# A nanobody against the McjB C-terminal domain

The target is the microcin J25-processing protein McjB C-terminal domain-containing protein from Sandaracinus amylolyticus.

Target sequence, possibly a single domain: MRYVALRIELAHRYRSDPLDALLTSLDGSSRRVPATREDVAEAIRLGERVARHWPVGSDTCLFRALARYALLHEAGHAPRFVMGIDEDDVAKGHAWVELAGVPFLEPRSPRFRRTLEHPPRA

Starting nanobody, numbered sequentially and not by an antibody scheme: QVQLQESGGGLVQAGGSLRLSCAASGYTHHIYLMGWYRQAPGKEREFVAAITFSGITFYADSVKGRFTISRDNAKNTVYLQMNSLKPEDTAVYYCAAINPGNFGAHYWGQGTQVTVSS

A model of the two together, with the target as the first chain:
């Protein structure tokens, strides 16, 4: 399954690459698997369910967001990767993906001060 | 691993200024934020200030307007300019490399003493 393979690859790549370089490399990927937003969402939901029950590396918001970004990009959408931190406790943070400014597959809108966006704002 | 080396602490009169420095070395490419915490005798360690690699800053309410955090990315070094110091700023100041949430390990310096006398 593409989702699980991607999560393994991302975990491996993250050990060697800075986050901005990793995101840039995902933009340059030639892998193209056109799919509707809803089809991608269903594949991600299934893959994330599998990842929660599989003892394979970290199941963190960072790696979930990276995988969502990569799959949306491969499917022909224009995702934005976002990180933010809590202004009262900078050790608390979240990573997520947006499509057209709307959080994708987030149970509620993230309320964090944004500290990184990819692609960068023009 | 990451090593953090603090400098710049000392004794200063109330109303005075100090500038703390923290240089990061080792495996630094996953350090997202660097910043400062402090711990006064008998109190819990508290957040002071942090800065991202992109220059976005965070301050505790107790230091806003008096302290300024900055960074030199080429040297992997952050600075804390502390102005208008008060006796309640007396603490050991710890440099920290911060990866929010579950992104990676937090790293701490050994601490540098700042003492503000009246």
């Amino acid at each position: 399954m593409r989702y699980v393979a991607l999560r393994i690859e991302l975990a491996h790549r993250y050990r060697s690459d800075p986050l901005d370089a990793l995101l840039t490399s995902l933009d340059g990927s030639s892998r193209r698997v056109p799919a509707t937003r809803e089809d991608v969402a269903e594949a991600i939901r299934l893959g994330e369910r599998v990842a929660r029950h599989w003892p394979v590396g970290s199941d963190t918001c960072l790696f979930r967001a990276l995988a969502r970004y990569a799959l949306l990009h491969e499917a022909g959408h224009a995702p934005r990767f976002v990180m933010g931190i809590d202004e009262d406790d900078v050790a608390k943070g979240h990573a997520w993906v947006e499509l057209a400014g709307v959080p994708f597959l987030e149970p509620r809108s993230p309320r964090f001060r944004r500290t990184l966006e990819h692609p960068p704002r023009a | 691993q990451v090593q953090l080396q603090e400098s710049g602490g000392g004794l200063v009169q109330a109303g005075g200024s100090l500038r703390l420095s923290c240089a990061a070395s080792g495996y630094t490419h996953h350090i997202y934020l660097m910043g400062w915490y402090r711990q006064a005798p008998g109190k819990e360690r508290e957040f002071v200030a942090a800065i991202t690699f992109s220059g976005i800053t965070f301050y505790a309410d107790s230091v806003k307007g008096r302290f300024t955090i900055s960074r030199d990315n080429a040297k992997n070094t952050v600075y804390l300019q502390m102005n208008s110091l008060k006796p309640e700023d007396t603490a050991v100041y710890y440099c920290a490399a911060i990866n929010p949430g579950n992104f990676g390990a937090h790293y701490w310096g050994q601490g540098t003493q700042v003492t503000v006398s009246s």

Every structure and outcome here comes from computational prediction, with nothing measured at the bench.

## The edges and core of the binding loops

Round 1. The histidine 29 to glutamine variant, altered in CDR1, is predicted to bind about as well as the starting design. The histidine rests against target Pro18, whereas the glutamine hydrogen-bonds to the backbone of target Ser16. The exchange appears even, and His29 stays.

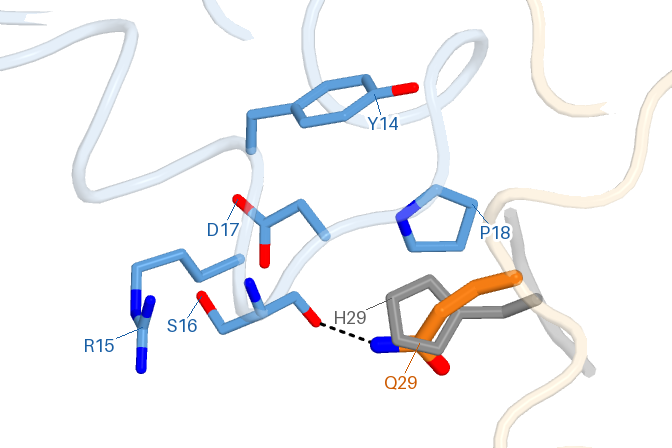
Histidine 29 to glutamine beside target Tyr14 through Pro18, with the old side chain gray, the new one orange and target residues blue. Here and below, any dashes link polar atoms that lie close in one sampled model; only those that persist from model to model count as bonds in the text.

Round 2. With threonine 57 to isoleucine in CDR2, predicted binding is essentially unaffected. This position's backbone hydrogen bond to target Arg113 fades to a glancing contact, while binder Gly104 gains a backbone hydrogen bond with target Ala91. The changes may offset each other, and Thr57 is retained.

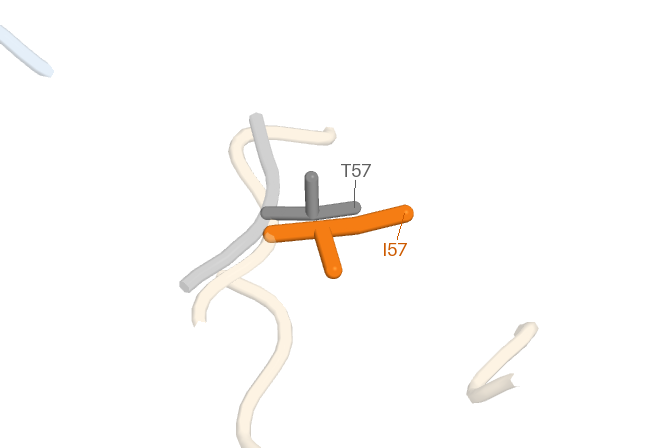
Threonine 57 to isoleucine, with no target residue near enough to draw.

Round 3. Once tyrosine 32 to phenylalanine in CDR1 and proline 100 to glycine in CDR3 are made, the modelled interaction is undermined. Binder Tyr32 had lain against target Met83, Thr115 and Leu116 and hydrogen-bonded to Thr115, while binder Pro100 met target Ile85. The variant cannot be placed reliably, so its contacts are unknown. The missing hydroxyl, a more flexible CDR3 or both could be responsible, and neither substitution is kept.

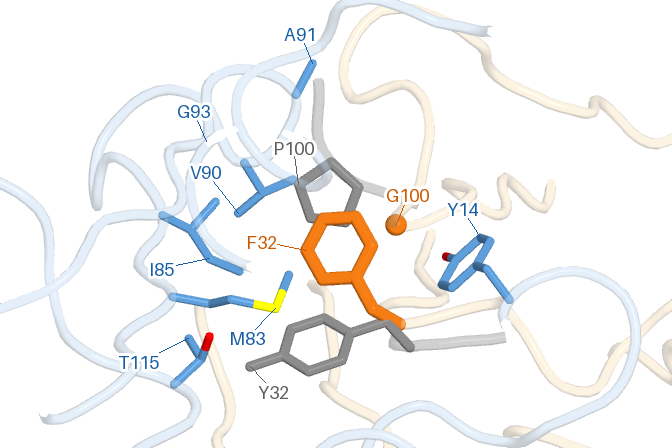
Tyrosine 32 to phenylalanine and proline 100 to glycine, with target residues including Met83, Ile85 and Thr115.

## Along CDR3

Round 4. Alanine 105 to isoleucine in CDR3 moves predicted affinity up. Neither side chain holds a consistent contact with the target at this stage. Elsewhere, binder Tyr27 settles against target Arg15, and binder Phe58 leaves target Glu87. These contacts do not readily explain the gain, though the larger, branched side chain may help shape the loop. Ile105 enters the running best.

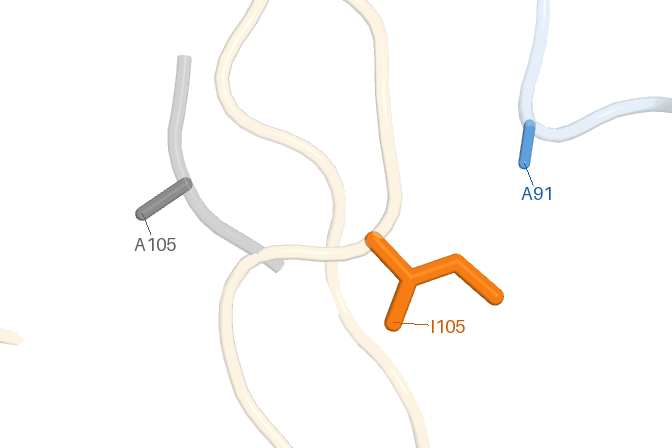
Alanine 105 to isoleucine near target Ala91, with the old binder laid onto the new pose.

Round 5. If isoleucine 98 to valine is built into CDR3, the target is expected to find the nanobody much the same partner. The isoleucine only grazes target Val90 and Ala91, and the shorter valine has no lasting contact. Binder Phe58 regains target Glu87, while binder Tyr32 and Leu33 lose target Leu116 and Ile85, respectively. The extra carbon seems to matter little, and Ile98 stays.

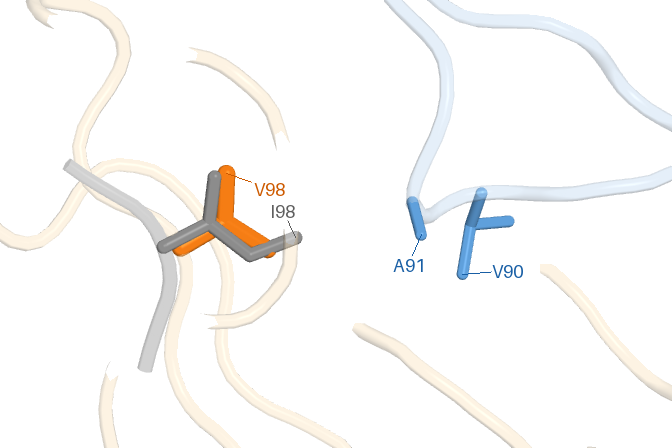
Isoleucine 98 to valine beside target Val90 and Ala91.

Round 6. The glycine 101 to alanine variant is predicted to bind better. The glycine, in CDR3, makes backbone hydrogen bonds to target Tyr14 and Thr60. Alanine keeps the bond to Thr60 and nestles against Tyr14 and Phe63, both in target helices, although binder Phe53 loses target Leu116. The added methyl group probably fills a small hydrophobic space beside the aromatic rings. Ala101 is carried forward.

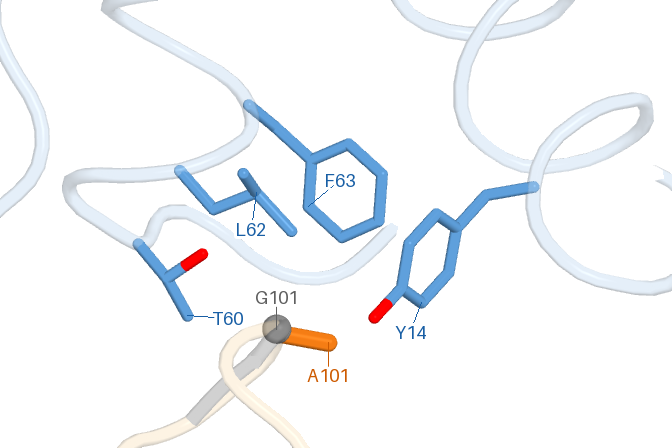
Glycine 101 to alanine among target Tyr14, Thr60, Leu62 and Phe63.

## Facing the target's strands

Round 7. With tyrosine 32 to aspartate in CDR1, predicted binding suffers. In the running best, the tyrosine covers target Met83 and Ile85 and hydrogen-bonds to target Thr115, whereas aspartate only brushes Met83 and Thr115. CDR3 rearranges too: binder Pro100 moves from target Met83 to Ile85, and binder Ala101 loses target Tyr14 and Thr60. A short, charged side chain is likely a poor match for this largely nonpolar surface, and the substitution is dropped.

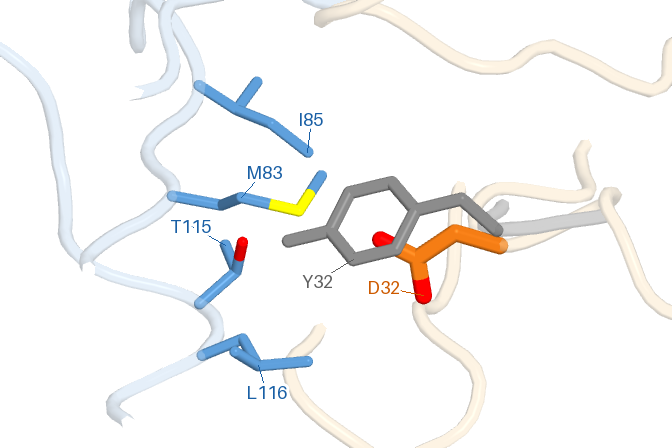
Tyrosine 32 to aspartate with target Met83, Ile85, Thr115 and Leu116.

Round 8. Once serine 54 to glycine is made in CDR2, the computed interaction remains about as in the running best. Serine has only a faint contact with target Thr115, and glycine has none that persists. There is apparently little to lose, and Ser54 remains.

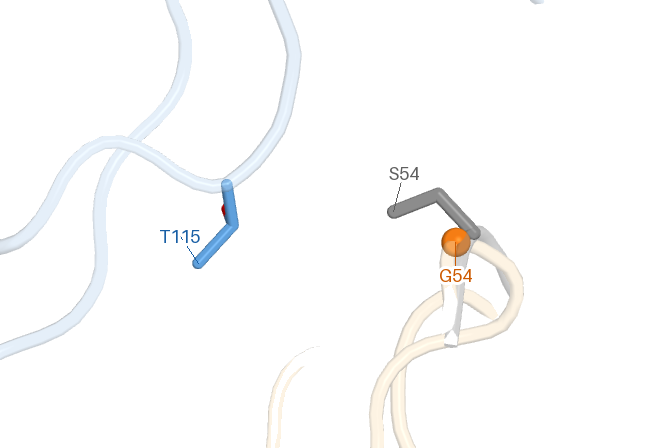
Serine 54 to glycine near target Thr115.

Round 9. Tyrosine 32 to proline in CDR1, paired with asparagine 102 to histidine in CDR3, moves predicted affinity down. Proline gives up the tyrosine's contacts with target Met83, Ile85 and Thr115. Where the asparagine scarcely reached target Thr60, histidine hydrogen-bonds to it and also lies against target Leu62 and Phe63. The pose shifts, however, and binder Phe58 and Ala101 lose target Thr115 and Tyr14, respectively. Losing the tyrosine plausibly outweighs anything the histidine adds, but the pair does not separate their effects. Both are discarded.

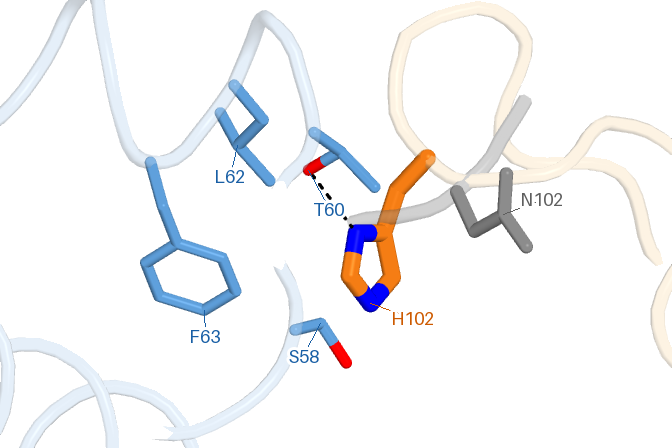
Asparagine 102 to histidine with target Ser58, Thr60, Leu62 and Phe63.

Round 10. If tyrosine 32 to serine is introduced, the nanobody is expected to be a looser partner. Serine holds none of the tyrosine's contacts, and binder Phe58 and Ile98 come away from target Thr115 and Ala91, respectively. A hydroxyl seems insufficient without a ring to carry it across the gap and cover the nonpolar strands. Tyr32 stays.

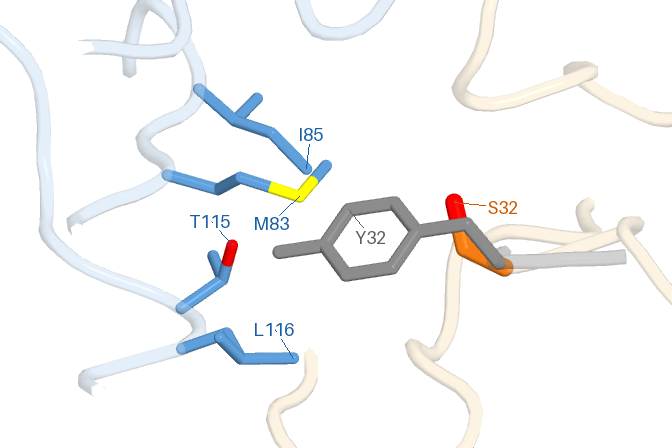
Tyrosine 32 to serine with target Met83, Ile85, Thr115 and Leu116.

Round 11. The tyrosine 32 to arginine variant is predicted to bind worse. Arginine merely skims target Leu19, Met83 and Leu116, and the hydrogen bond to target Thr115 is gone. Binder Asn102 gains a hydrogen bond to target Thr60, but binder Phe58 and Ala101 again lose target Thr115 and Tyr14. A long, flexible, charged side chain appears unable to replace the flat ring, so the running best is unchanged.

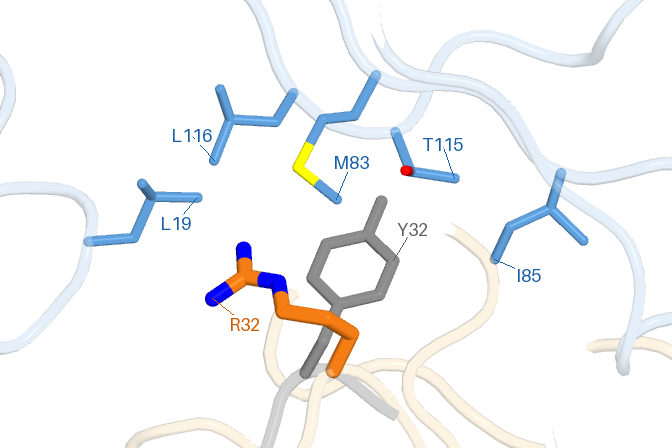
Tyrosine 32 to arginine with target Leu19, Met83, Ile85, Thr115 and Leu116.

## CDR2 and the flanks of CDR3

Round 12. With glycine 104 to glutamine and isoleucine 105 to leucine in CDR3, predicted binding suffers. In the running best, binder Gly104 shares a backbone-to-backbone hydrogen bond with target Ala91, and binder Ile105 now leans on the same residue. Glutamine keeps only a marginal contact, and leucine has no stable one. The fit against this target loop may depend on glycine's backbone freedom, isoleucine's shape or both. Neither substitution is kept.

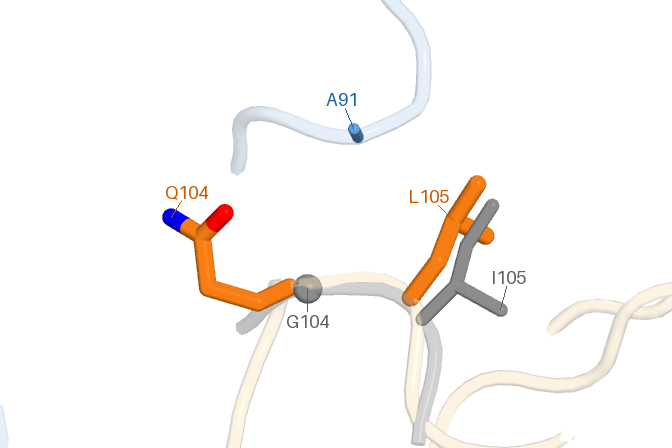
Glycine 104 to glutamine and isoleucine 105 to leucine beside target Ala91.

Round 13. Once threonine 52 to valine in CDR2 and asparagine 99 to leucine in CDR3 are made, the modelled interaction weakens. Valine sits against target Thr115 as the similarly shaped threonine did, while leucine cannot reproduce the asparagine's hydrogen bond to target Tyr14. Binder Thr57 loses its bond to target Arg113, although binder Phe53 and Pro100 gain target Leu116 and Leu62, respectively. Leucine is the larger chemical change and the likelier cause, but it is not tested alone. The pair is dropped.

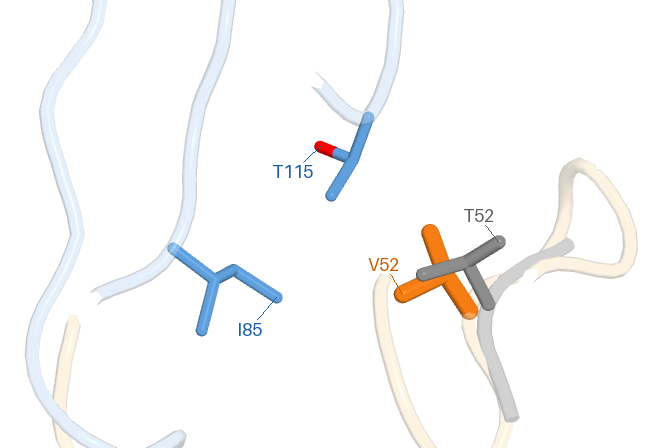
Threonine 52 to valine with target Ile85 and Thr115.

Round 14. Threonine 52 to valine with serine 54 to threonine, both in CDR2, moves predicted affinity up. Valine maintains the contact with target Thr115. The new threonine hydrogen-bonds to the backbone of that residue, which serine had hardly reached, and binder Phe53 regains target Leu116. Together the substitutions may seat CDR2 more snugly along the target strand, though neither can take the credit alone. Both join the running best, and valine's presence here adds to the suspicion of leucine in round 13.

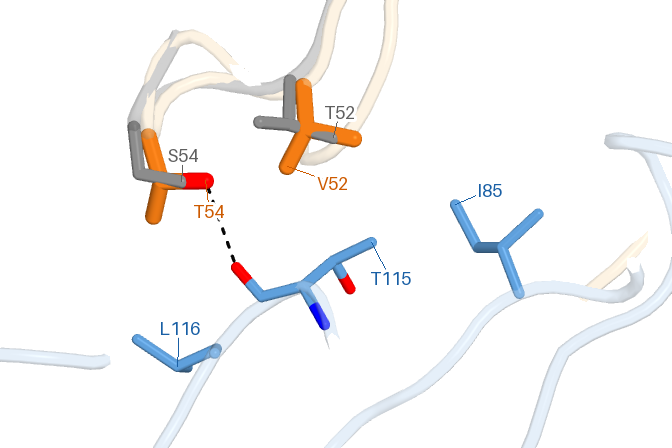
Threonine 52 to valine and serine 54 to threonine with target Ile85, Thr115 and Leu116.

## Around target Tyr14 to Leu19 and the Ala91 loop

Round 15. If asparagine 99 to threonine and proline 100 to methionine are built into CDR3, the target is expected to find a roughly unchanged partner. Threonine reduces the hydrogen bond with target Tyr14 to a light touch, and methionine reaches target Leu19 in place of Met83. Binder Ala101 gains a backbone hydrogen bond to target Tyr14, while binder His30, Thr57 and Phe58 lose contacts with target Arg15, Arg113 and Thr115, respectively. Gains and losses seem to balance, suggesting that the asparagine's bond is replaceable. The running best stands.

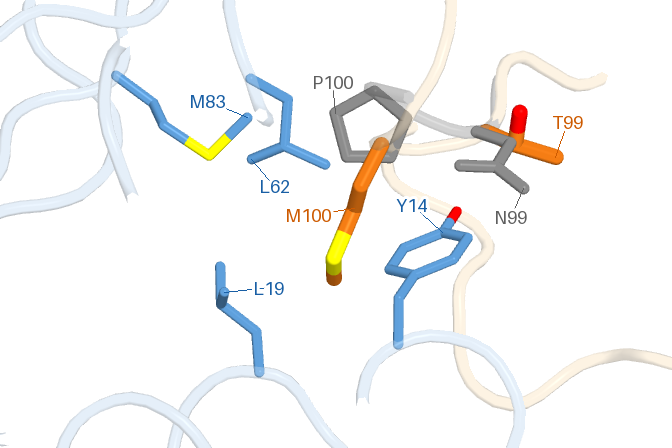
Proline 100 to methionine and asparagine 99 to threonine with target Tyr14, Leu19, Leu62 and Met83.

Round 16. The CDR3 variant with proline 100 to methionine and glycine 104 to serine is predicted to bind about the same. Methionine again trades target Met83 for Leu19, and serine loses the glycine's backbone bond with target Ala91. Target Tyr14 hydrogen-bonds to binder Ala101 instead of Asn99, binder Asn102 meets target Thr60, and CDR2 loses contacts with target Leu116 and Arg113. The Ala91 bond appears dispensable here, so its loss alone may not explain round 12. Neither substitution is adopted.

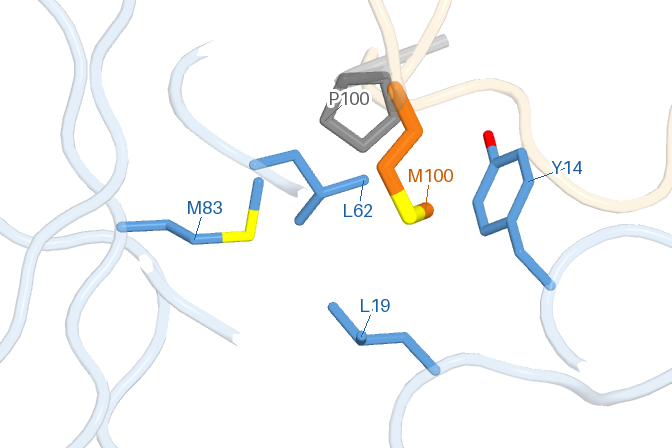
Proline 100 to methionine with target Tyr14, Leu19, Leu62 and Met83.

Round 17. With histidine 29 to tyrosine in CDR1 and isoleucine 105 to glutamate in CDR3, predicted binding suffers. Tyrosine keeps the histidine's contacts with target Ser16 and Pro18 but lacks its hydrogen bond to the backbone of target Arg15. Glutamate loses the isoleucine's contact with target Ala91, whose methyl side chain offers a charge nothing to pair with. Either loss could contribute, despite a new contact between binder Phe58 and target Glu87. Both substitutions are discarded.

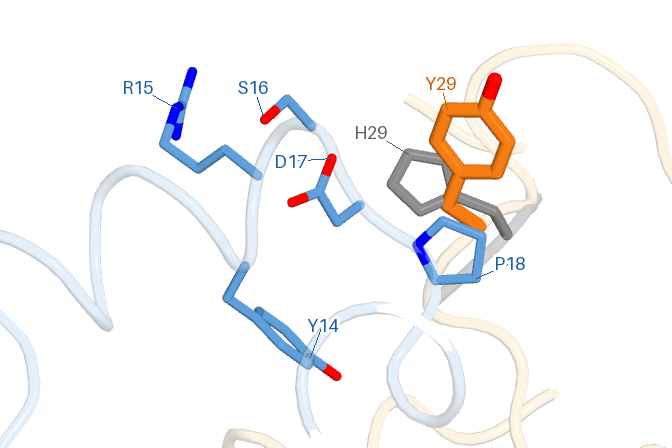
Histidine 29 to tyrosine beside target Tyr14 through Pro18.

## The whole interface

The overall best is the round 14 design, carrying threonine 52 to valine, serine 54 to threonine, glycine 101 to alanine and alanine 105 to isoleucine. It is predicted to bind far better than the starting nanobody, with moderate confidence in the modelled interface.

Final sequence: QVQLQESGGGLVQAGGSLRLSCAASGYTHHIYLMGWYRQAPGKEREFVAAIVFTGITFYADSVKGRFTISRDNAKNTVYLQMNSLKPEDTAVYYCAAINPANFGIHYWGQGTQVTVSS

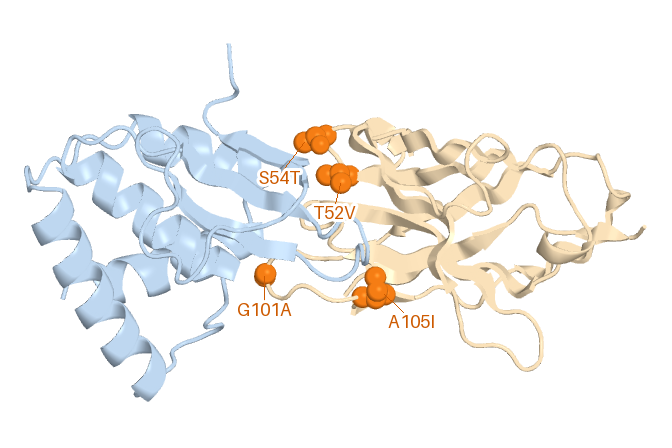
The whole final complex, with the target pale blue, the binder pale orange and side chains that differ from the start as orange spheres.

The predictions favor a binder that covers the target's strands at Met83, Ile85 and Thr115 with aromatic and nonpolar side chains. The clearest preference is for tyrosine at binder position 32, supplying both a ring and a hydrogen bond. Aspartate, serine and arginine each lower predicted binding there, as do pairs containing phenylalanine or proline. In CDR2, the models favor Val52 together with Thr54, a compact hydrophobic residue near a small hydrogen-bonding one. Binder His30, Phe58 and Phe103 also make broad contacts, though they are never varied.

In CDR3, the predictions favor alanine over glycine at position 101, against target Tyr14 and Phe63, and isoleucine at position 105, near target Ala91. They disfavor the binder pairs Gln104 with Leu105, Tyr29 with Glu105, and Val52 with Leu99. Binder positions 29, 57, 98, 99, 100 and 104 accept certain substitutions without predicted benefit, so an added contact is best judged alongside whatever is lost elsewhere.